# Side-chain replacements in a nanobody against serine O-acetyltransferase

The target is serine O-acetyltransferase from *Aeromicrobium*.

Target sequence: MPSDSRATFSTLVSSDLARYVGREAPWWTALPRGLSRPGLWATLVVRAQQRLHARGHRRAAALLRGVGVVTVGIDVDAGAQIGPGVWFEHPVGVVIGNGVVVGSGATLAQGVTLGVRQSLATSAADFPVLGDDVFVGARASVLGAVTVGDGAVVAAHSLVLDDVTPGATVVGVPARPVG

Starting nanobody, numbered sequentially rather than by an antibody scheme: EVQLVESGGGVVQPGGSLRLSCAASGFSIDDFPLHWVRQAPGKGPEWVSSIFRGGRTALYADSVKGRFTISRDNSKNTLYLQMNSLRPEDTALYYCARTLRPPRGPDDYLSIIDYSSQGTLVTVSS

Computed backbone of the complex, before any changes:
């Protein structure tokens, strides 16, 4: 039950920053630190996109999406809902569609795709929902109306087309549980 | 400075209970996965339990499932391990640990620890 949880821009940035520096640090230091850390820069762009989108500034959010693509190779739709503490190990090639929901503490490696099975989705229900503390390995794809449970691991190069239970590790094309 | 300080160890009879605490400083426990690890005398480290952000999902080693409960109190920045129905084979040095990311599989838990506590001894004996 959501009750009183609210994530402000500064709170989100602070949580993200902690993942990169390993301790609490003032949220405003994310900008200077991001100049030399592509993943942190990517998270800052995403948080600014989300803020602008939530406030109805669609054109400005689209410009920031372009900044992410040009500067670090990340392509996150402004409509994606990404919880606090996200860590892009390498942002290049990460693509996240507009209906995707990701919980807190996600780790997303390079080349990850979170999106739909078909190229033109018509509703948020066509997109994946990922829980808290998920790890999505390099060049893995999570596609369609699937749920990836808390603490799940999607191995590198895997294609997830079915739900993943909490804590499970899945591998392969199509991904299957292991262990 | 990042620190983890545990307490609550001691001597208990088989079937007894103990509650371990692990106080964190220098970071928010909301921002990282947290774990309990134990090391029995003469043996290597063994992963015991993990708790993920939000506290809704916890994982346990098969040897402790149903007897141990991991929890946390974000307002006190403290991790807990409630150990019930203790057995002599639970005798070990218990410590808490933080990782920067979730483990990538069962074999990954110990290799990705970035900070851990020094440990508190739990002895289960008659």
């Amino acid at each position: 039950m959501p009750s009183d949880s609210r994530a402000t821009f500064s709170t989100l940035v602070s949580s993200d920053l902690a993942r990169y520096v390993g301790r609490e640090a003032p949220w405003w230091t994310a900008l200077p630190r991001g100049l030399s850390r592509p993943g942190l820069w990517a998270t800052l762009v995403v948080r600014a996109q989300q803020r602008l989108h939530a406030r109805g500034h669609r054109r400005a959010a689209a410009l920031l999406r372009g900044v992410g693509v040009v500067t670090v190779g990340i392509d996150v739709d402004a409509g994606a809902q990404i919880g606090p503490g996200v860590w892009f190990e390498h942002p290049v090639g990460v693509v996240i569609g507009n209906g995707v929901v990701v919980g807190s503490g996600a780790t997303l490696a390079q080349g990850v795709t979170l999106g739909v099975r078909q190229s033109l989705a018509t509703s948020a229900a066509d997109f994946p929902v990922l829980g808290d503390d998920v790890f999505v390995g390099a060049r893995a794809s999570v596609l369609g109306a699937v749920t990836v449970g808390d603490g799940a691991v999607v191995a590198a190069h895997s294609l997830v087309l079915d739900d993943v239970t909490p804590g499970a590790t899945v591998v392969g094309v199509p991904a299957r549980p292991v262990g | 400075e990042v620190q983890l300080v545990e307490s609550g160890g001691g001597v208990v009879q088989p079937g007894g209970s103990l509650r371990l605490s692990c106080a964190a400083s220098g970071f928010s426990i909301d921002d990282f996965p947290l774990h309990w690890v134990r090391q029995a005398p003469g043996k290597g480290p063994e992963w015991v339990s993990s708790i993920f952000r939000g506290g809704r999902t916890a994982l346990y080693a098969d040897s402790v499932k149903g007897r141990f409960t991991i929890s946390r109190d974000n307002s006190k920045n403290t991790l807990y391990l409630q150990m019930n129905s203790l057995r002599p084979e639970d005798t070990a040095l218990y410590y808490c640990a933080r990782t920067l990311r979730p483990p990538r599989g069962p074999d990954d838990y110990l290799s990705i620890i970035d900070y851990s506590s020094q440990g508190t001894l739990v002895t289960v004996s008659s």

All structures and changes in binding described here are computed predictions, not laboratory measurements.

## R53D

The R53D mutant, altered in CDR2, is predicted to bind worse than the starting design. Arg53 lies against the target's Ser104, Gly105 and Asp133, close to the like charge of its Arg19. Aspartate might suit Arg19, but it brings a carboxylate toward Asp133 and has much less reach. The mutant cannot be placed reliably, so this explanation is an inference.

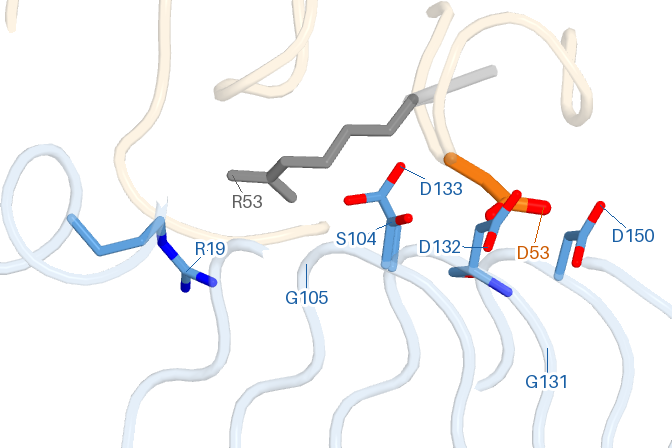
R53D, laid onto the earlier pose near target Arg19, Ser104 and Asp133, with the old side chain gray, the new one orange and target residues blue. These views use one predicted model apiece and draw its polar contacts as dashes; a bond that most other predictions lack is treated as absent in the text.

## R56K

R56K, also in CDR2, is predicted to be neutral, and the starting design remains the running best. Arg56 forms salt bridges with target Asp132 and Asp150. Lysine keeps only the bridge to Asp132, while binder Asp31 gains a hydrogen bond to target Ser15. A positive charge that reaches Asp132 may be enough here.

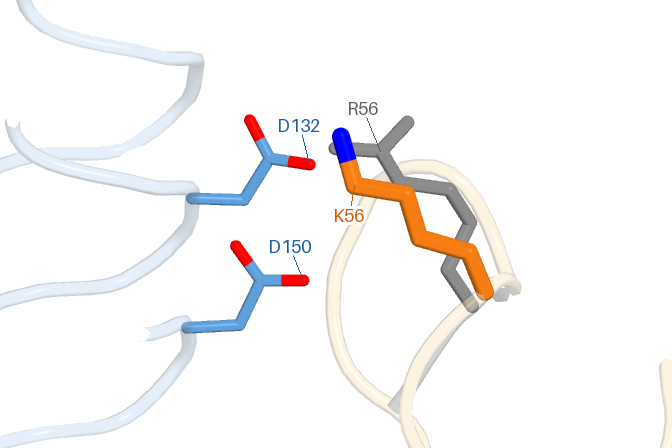
R56K beside target Asp132 and Asp150.

## D31Y/R101N

Together, D31Y in CDR1 and R101N in CDR3 give a predicted gain and become part of the running best. Asp31 rests against Ala18 in a target helix, and the larger tyrosine reaches Ser15 of that helix. Asn101 preserves the arginine's contact with target Trp87. Nearby, binder Leu100 shifts from Trp87 to target Arg19, and binder Phe52 and Arg56 pick up target Asp150 and Met1, respectively. Better coverage of the helix could help, but neither replacement can be credited separately.

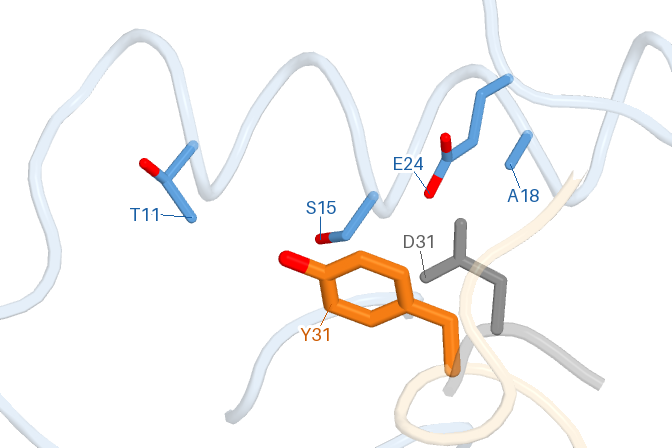
D31Y with target Thr11, Ser15, Ala18 and Glu24.

## R56T/R104Y

This mutant, changed in CDR2 and CDR3, is predicted to bind far worse than the running best. Beforehand, Arg56 pairs with target Asp132 and touches Met1, whereas Arg104 only grazes target Val153 in this model. Removing both positive charges plausibly weakens attraction to an acidic surface, but no dependable pose emerges to show how the loss is shared.

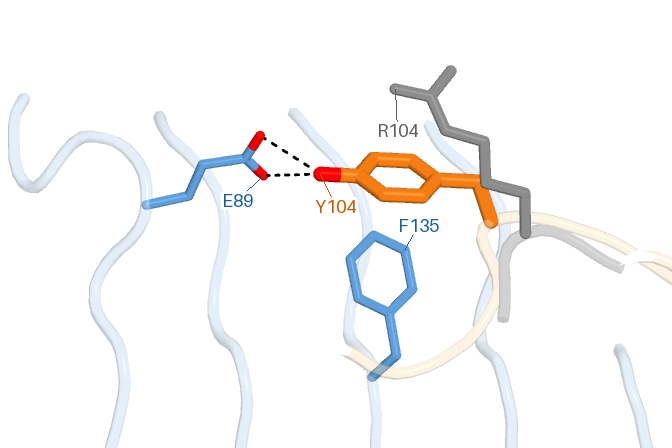
R104Y, from R56T/R104Y, with target Glu89 and Phe135.

## T57S

The CDR2 replacement T57S is predicted to be beneficial and is carried forward. Serine retains threonine's hydrogen bond to target Asp150, with less packing against it. Elsewhere, binder Pro103 meets target Val153, and binder Arg56 leaves target Met1. The hydroxyl seems to be the useful feature, and dropping the methyl group may let the loops settle more comfortably.

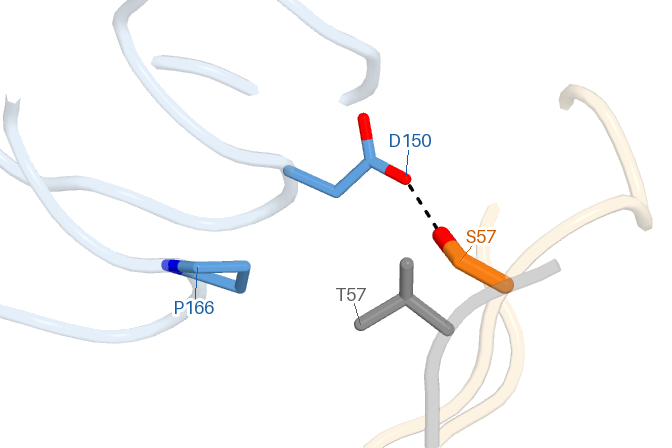
T57S near target Asp150 and Pro166.

## F52H

A large predicted loss follows from F52H in CDR2. In the running best, the phenyl ring lies across target Asp133, Asp150 and Gly151. Histidine might look a natural partner for aspartates, yet the mutant finds no well-defined binding mode. The site probably calls for a broad, nonpolar face, which the smaller, more polar imidazole supplies poorly.

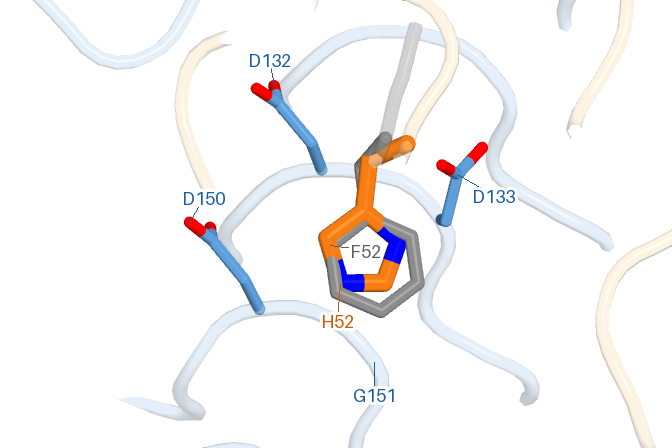
F52H among target Asp132, Asp133, Asp150 and Gly151.

## R56T

On its own, R56T is predicted to destabilize the complex. The salt bridge to target Asp132 disappears, and threonine merely brushes target Met1. New contacts elsewhere, including a hydrogen bond from binder Asn101 to target Arg19, do not compensate. Given the tolerance for lysine, position 56 appears to need a long, positively charged side chain.

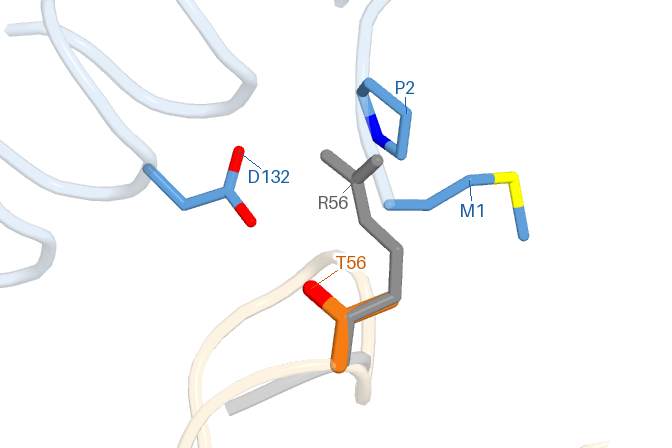
R56T with target Met1, Pro2 and Asp132.

## R56K/R104Y

The predicted effect of R56K/R104Y is strongly negative. In the running best, Arg56 pairs with target Asp132, while Arg104 now bridges to target Glu89 and leans on Phe135. The mutant's placement is uncertain. Since R56K alone is neutral in the starting design, suspicion falls on Tyr104, which could offer the target's Phe135 a ring but cannot offer its Glu89 a positive charge.

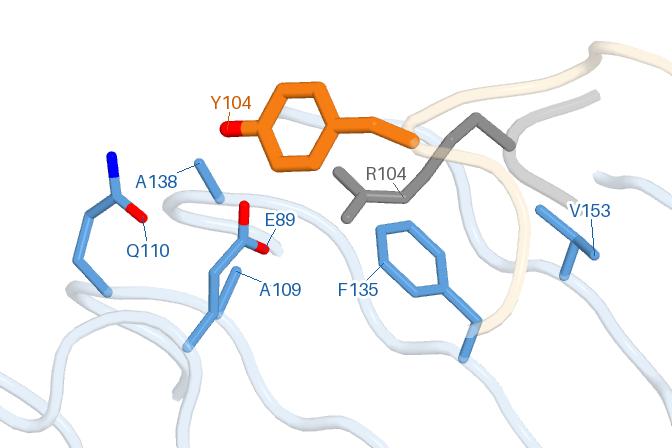
R104Y, from R56K/R104Y, with target residues including Glu89, Phe135 and Val153.

## G54I

G54I, in CDR2, is predicted to be highly deleterious. Glycine makes only glancing contact with target Ser104 and Asp132. Isoleucine reaches target Pro84, but neighbouring binder Arg53 loses its contact with Ser104. A branched side chain may crowd this turn or restrict a backbone shape that glycine adopts easily.

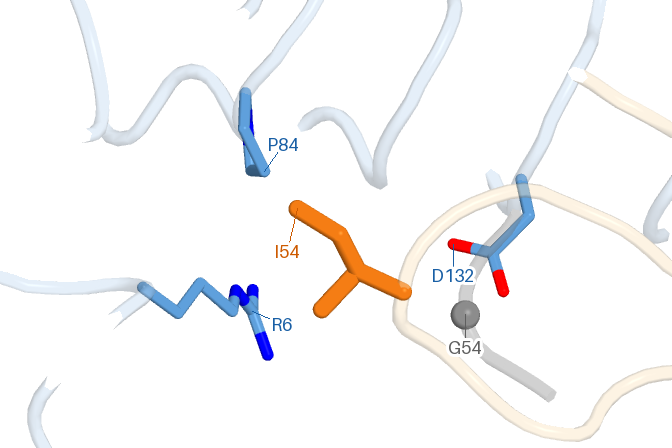
G54I near target Arg6, Pro84 and Asp132.

## R53L

The R53L mutant is predicted to bind far worse. In the running best, Arg53 fits against target Arg19, Ser104, Gly105 and Asp133, hydrogen-bonding to the Gly105 backbone and forming a salt bridge with Asp133. A leucine side chain can make neither polar interaction, and the mutant has no trustworthy pose. Arginine's network apparently outweighs any repulsion from target Arg19.

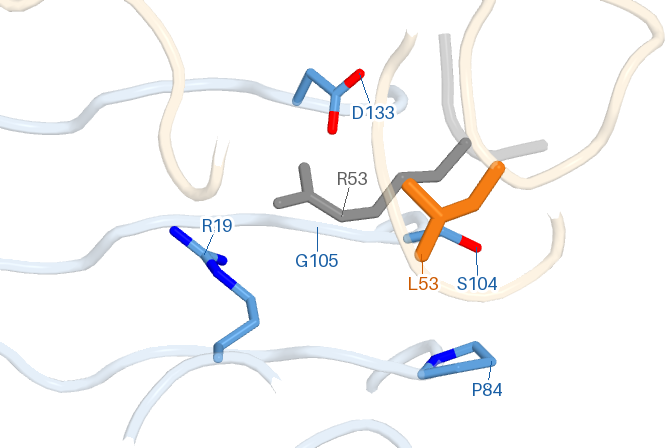
R53L with target Arg19, Pro84, Ser104, Gly105 and Asp133.

## R104H

R104H is predicted to destabilize the complex severely. Histidine keeps the contact with target Phe135 but loses the salt bridge to Glu89. Other contacts rearrange, with binder Tyr31, Pro103 and Pro106 parting from target Ala18, Val153 and Thr169, respectively. As the tyrosine mutants also suggest, a ring seems a poor substitute for arginine's charge and reach.

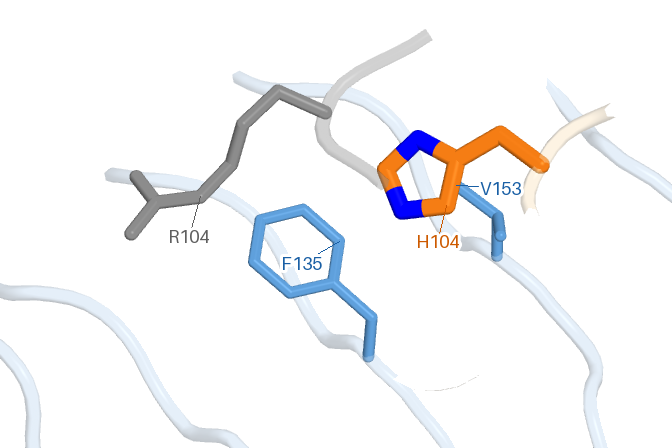
R104H beside target Phe135 and Val153, with the old binder laid onto the new pose.

## P33I

P33I, in CDR1, brings a large predicted gain, and this mutant becomes the running best. Both proline and isoleucine touch target Asp133, so the local contact does not explain the difference. Elsewhere, binder Leu100 meets target Gly22, binder Asn101 hydrogen-bonds to target Arg19, and binder Pro102 moves from target Thr107 to Asp133. Binder Phe32 and Arg98 release Gly22. Exchanging the rigid proline for a larger aliphatic residue may allow CDR3 to seat differently.

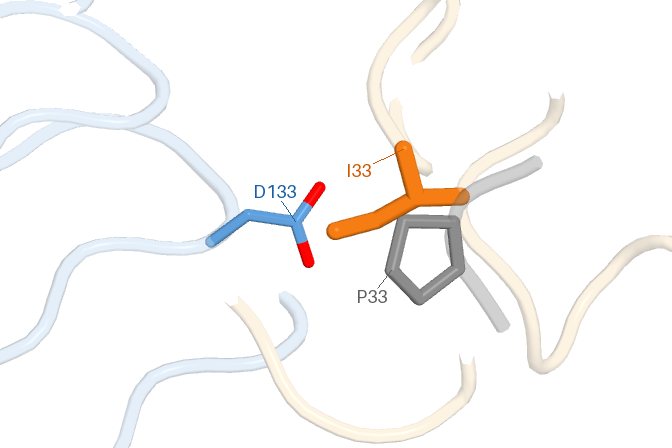
P33I next to target Asp133.

## N101D

The CDR3 replacement N101D is predicted to be deleterious. The hydrogen bond to target Arg19 becomes a salt bridge and the contact with target Trp87 persists, so the contacts alone do not account for the loss. A carboxylate may cost more to strip of water than the ion pair repays, particularly against a largely acidic surface.

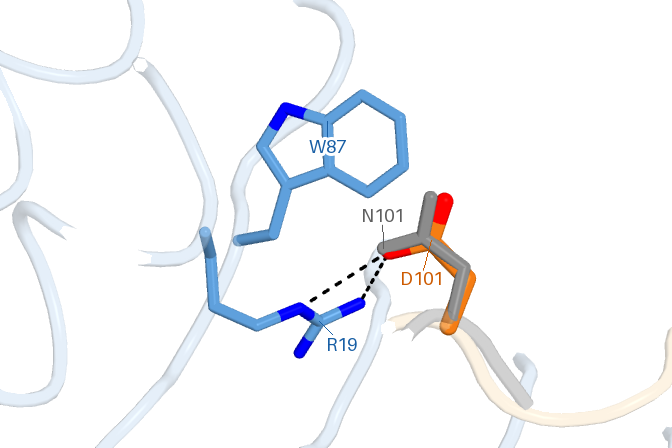
N101D with target Arg19 and Trp87.

## G54N/P106Q

Combining G54N in CDR2 with P106Q in CDR3 produces a large predicted loss. Asn54 keeps the backbone hydrogen bond to target Asp132 and adds side-chain bonds to that residue and target Asp150. Gln106 gives up proline's contact with target Thr169 and finds no lasting partner. Losing glycine's freedom, proline's rigidity or both could outweigh the added bonds; this mutant cannot distinguish the possibilities.

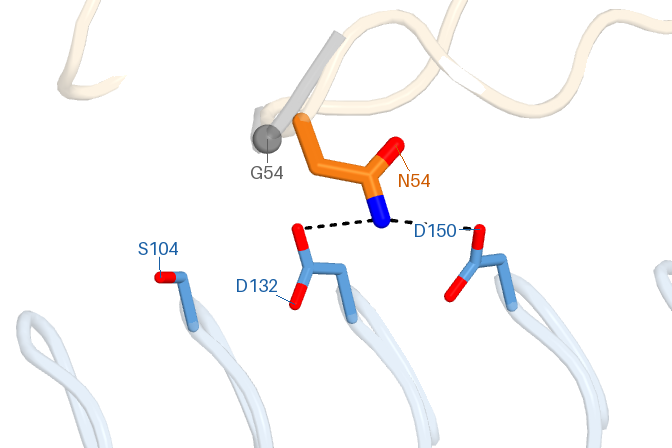
G54N near target Ser104, Asp132 and Asp150.

## R53G

For R53G, the predicted effect is strongly negative. The backbone hydrogen bond to target Asp133 survives, but the salt bridge is lost, along with the fit against target Ser104 and Gly105. Binder Leu100 and Asn101 also disengage from target Arg19, and a renewed bond between binder Gly26 and target Glu24, among other shifts, does not make up the difference. The arginine side chain itself appears to anchor this region.

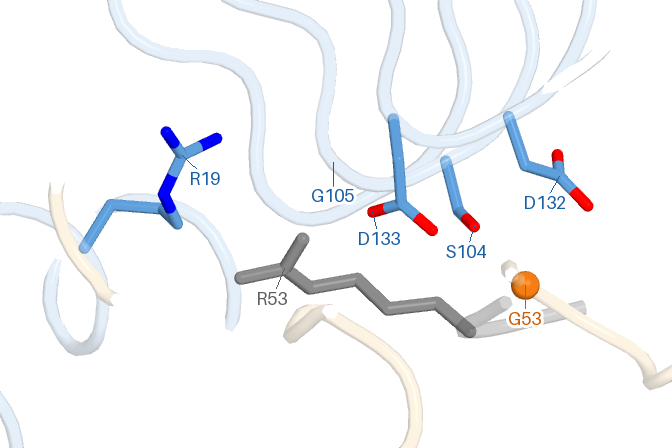
R53G with target Arg19, Ser104, Gly105, Asp132 and Asp133.

## D31Y/P33I/T57S/R101N

The best design of the series carries D31Y/P33I/T57S/R101N. It is predicted to bind far better than the starting design, and its interface is modelled with confidence.

Final sequence: EVQLVESGGGVVQPGGSLRLSCAASGFSIDYFILHWVRQAPGKGPEWVSSIFRGGRSALYADSVKGRFTISRDNSKNTLYLQMNSLRPEDTALYYCARTLNPPRGPDDYLSIIDYSSQGTLVTVSS

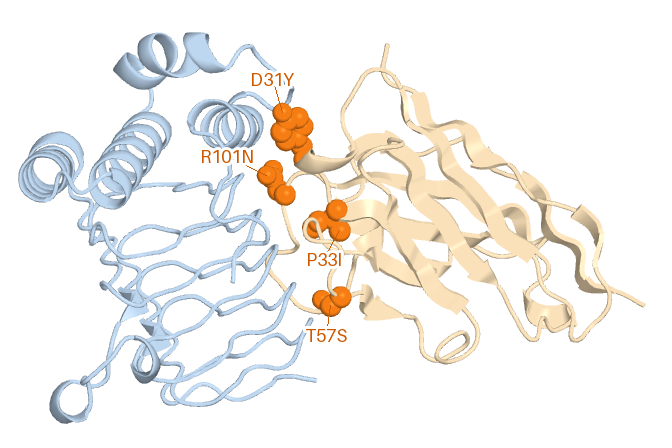
The whole final complex, with the target pale blue, the binder pale orange and the side chains that differ from the start as orange spheres.

## What the target wants from a binder

The predictions favor long, positive side chains facing the target's acidic loops: binder Arg53 at Asp133, arginine or lysine at position 56 for Asp132, and binder Arg104 at Glu89 and Phe135. Around them in CDR2, they favor the nonpolar ring of Phe52, glycine at 54, and a small hydroxyl-bearing Ser57 to meet target Asp150.

In the other loops, the predictions strongly prefer isoleucine to proline at binder position 33. They also favor binder Tyr31 and Asn101, assessed as a pair, along the target helix that bears Ser15, Ala18 and Arg19.

They disfavor removing the positive charges at binder positions 53, 56 and 104, placing histidine at 52, enlarging 54, or putting aspartate at 101. On this surface, an added hydrogen bond or salt bridge does not by itself imply better predicted binding.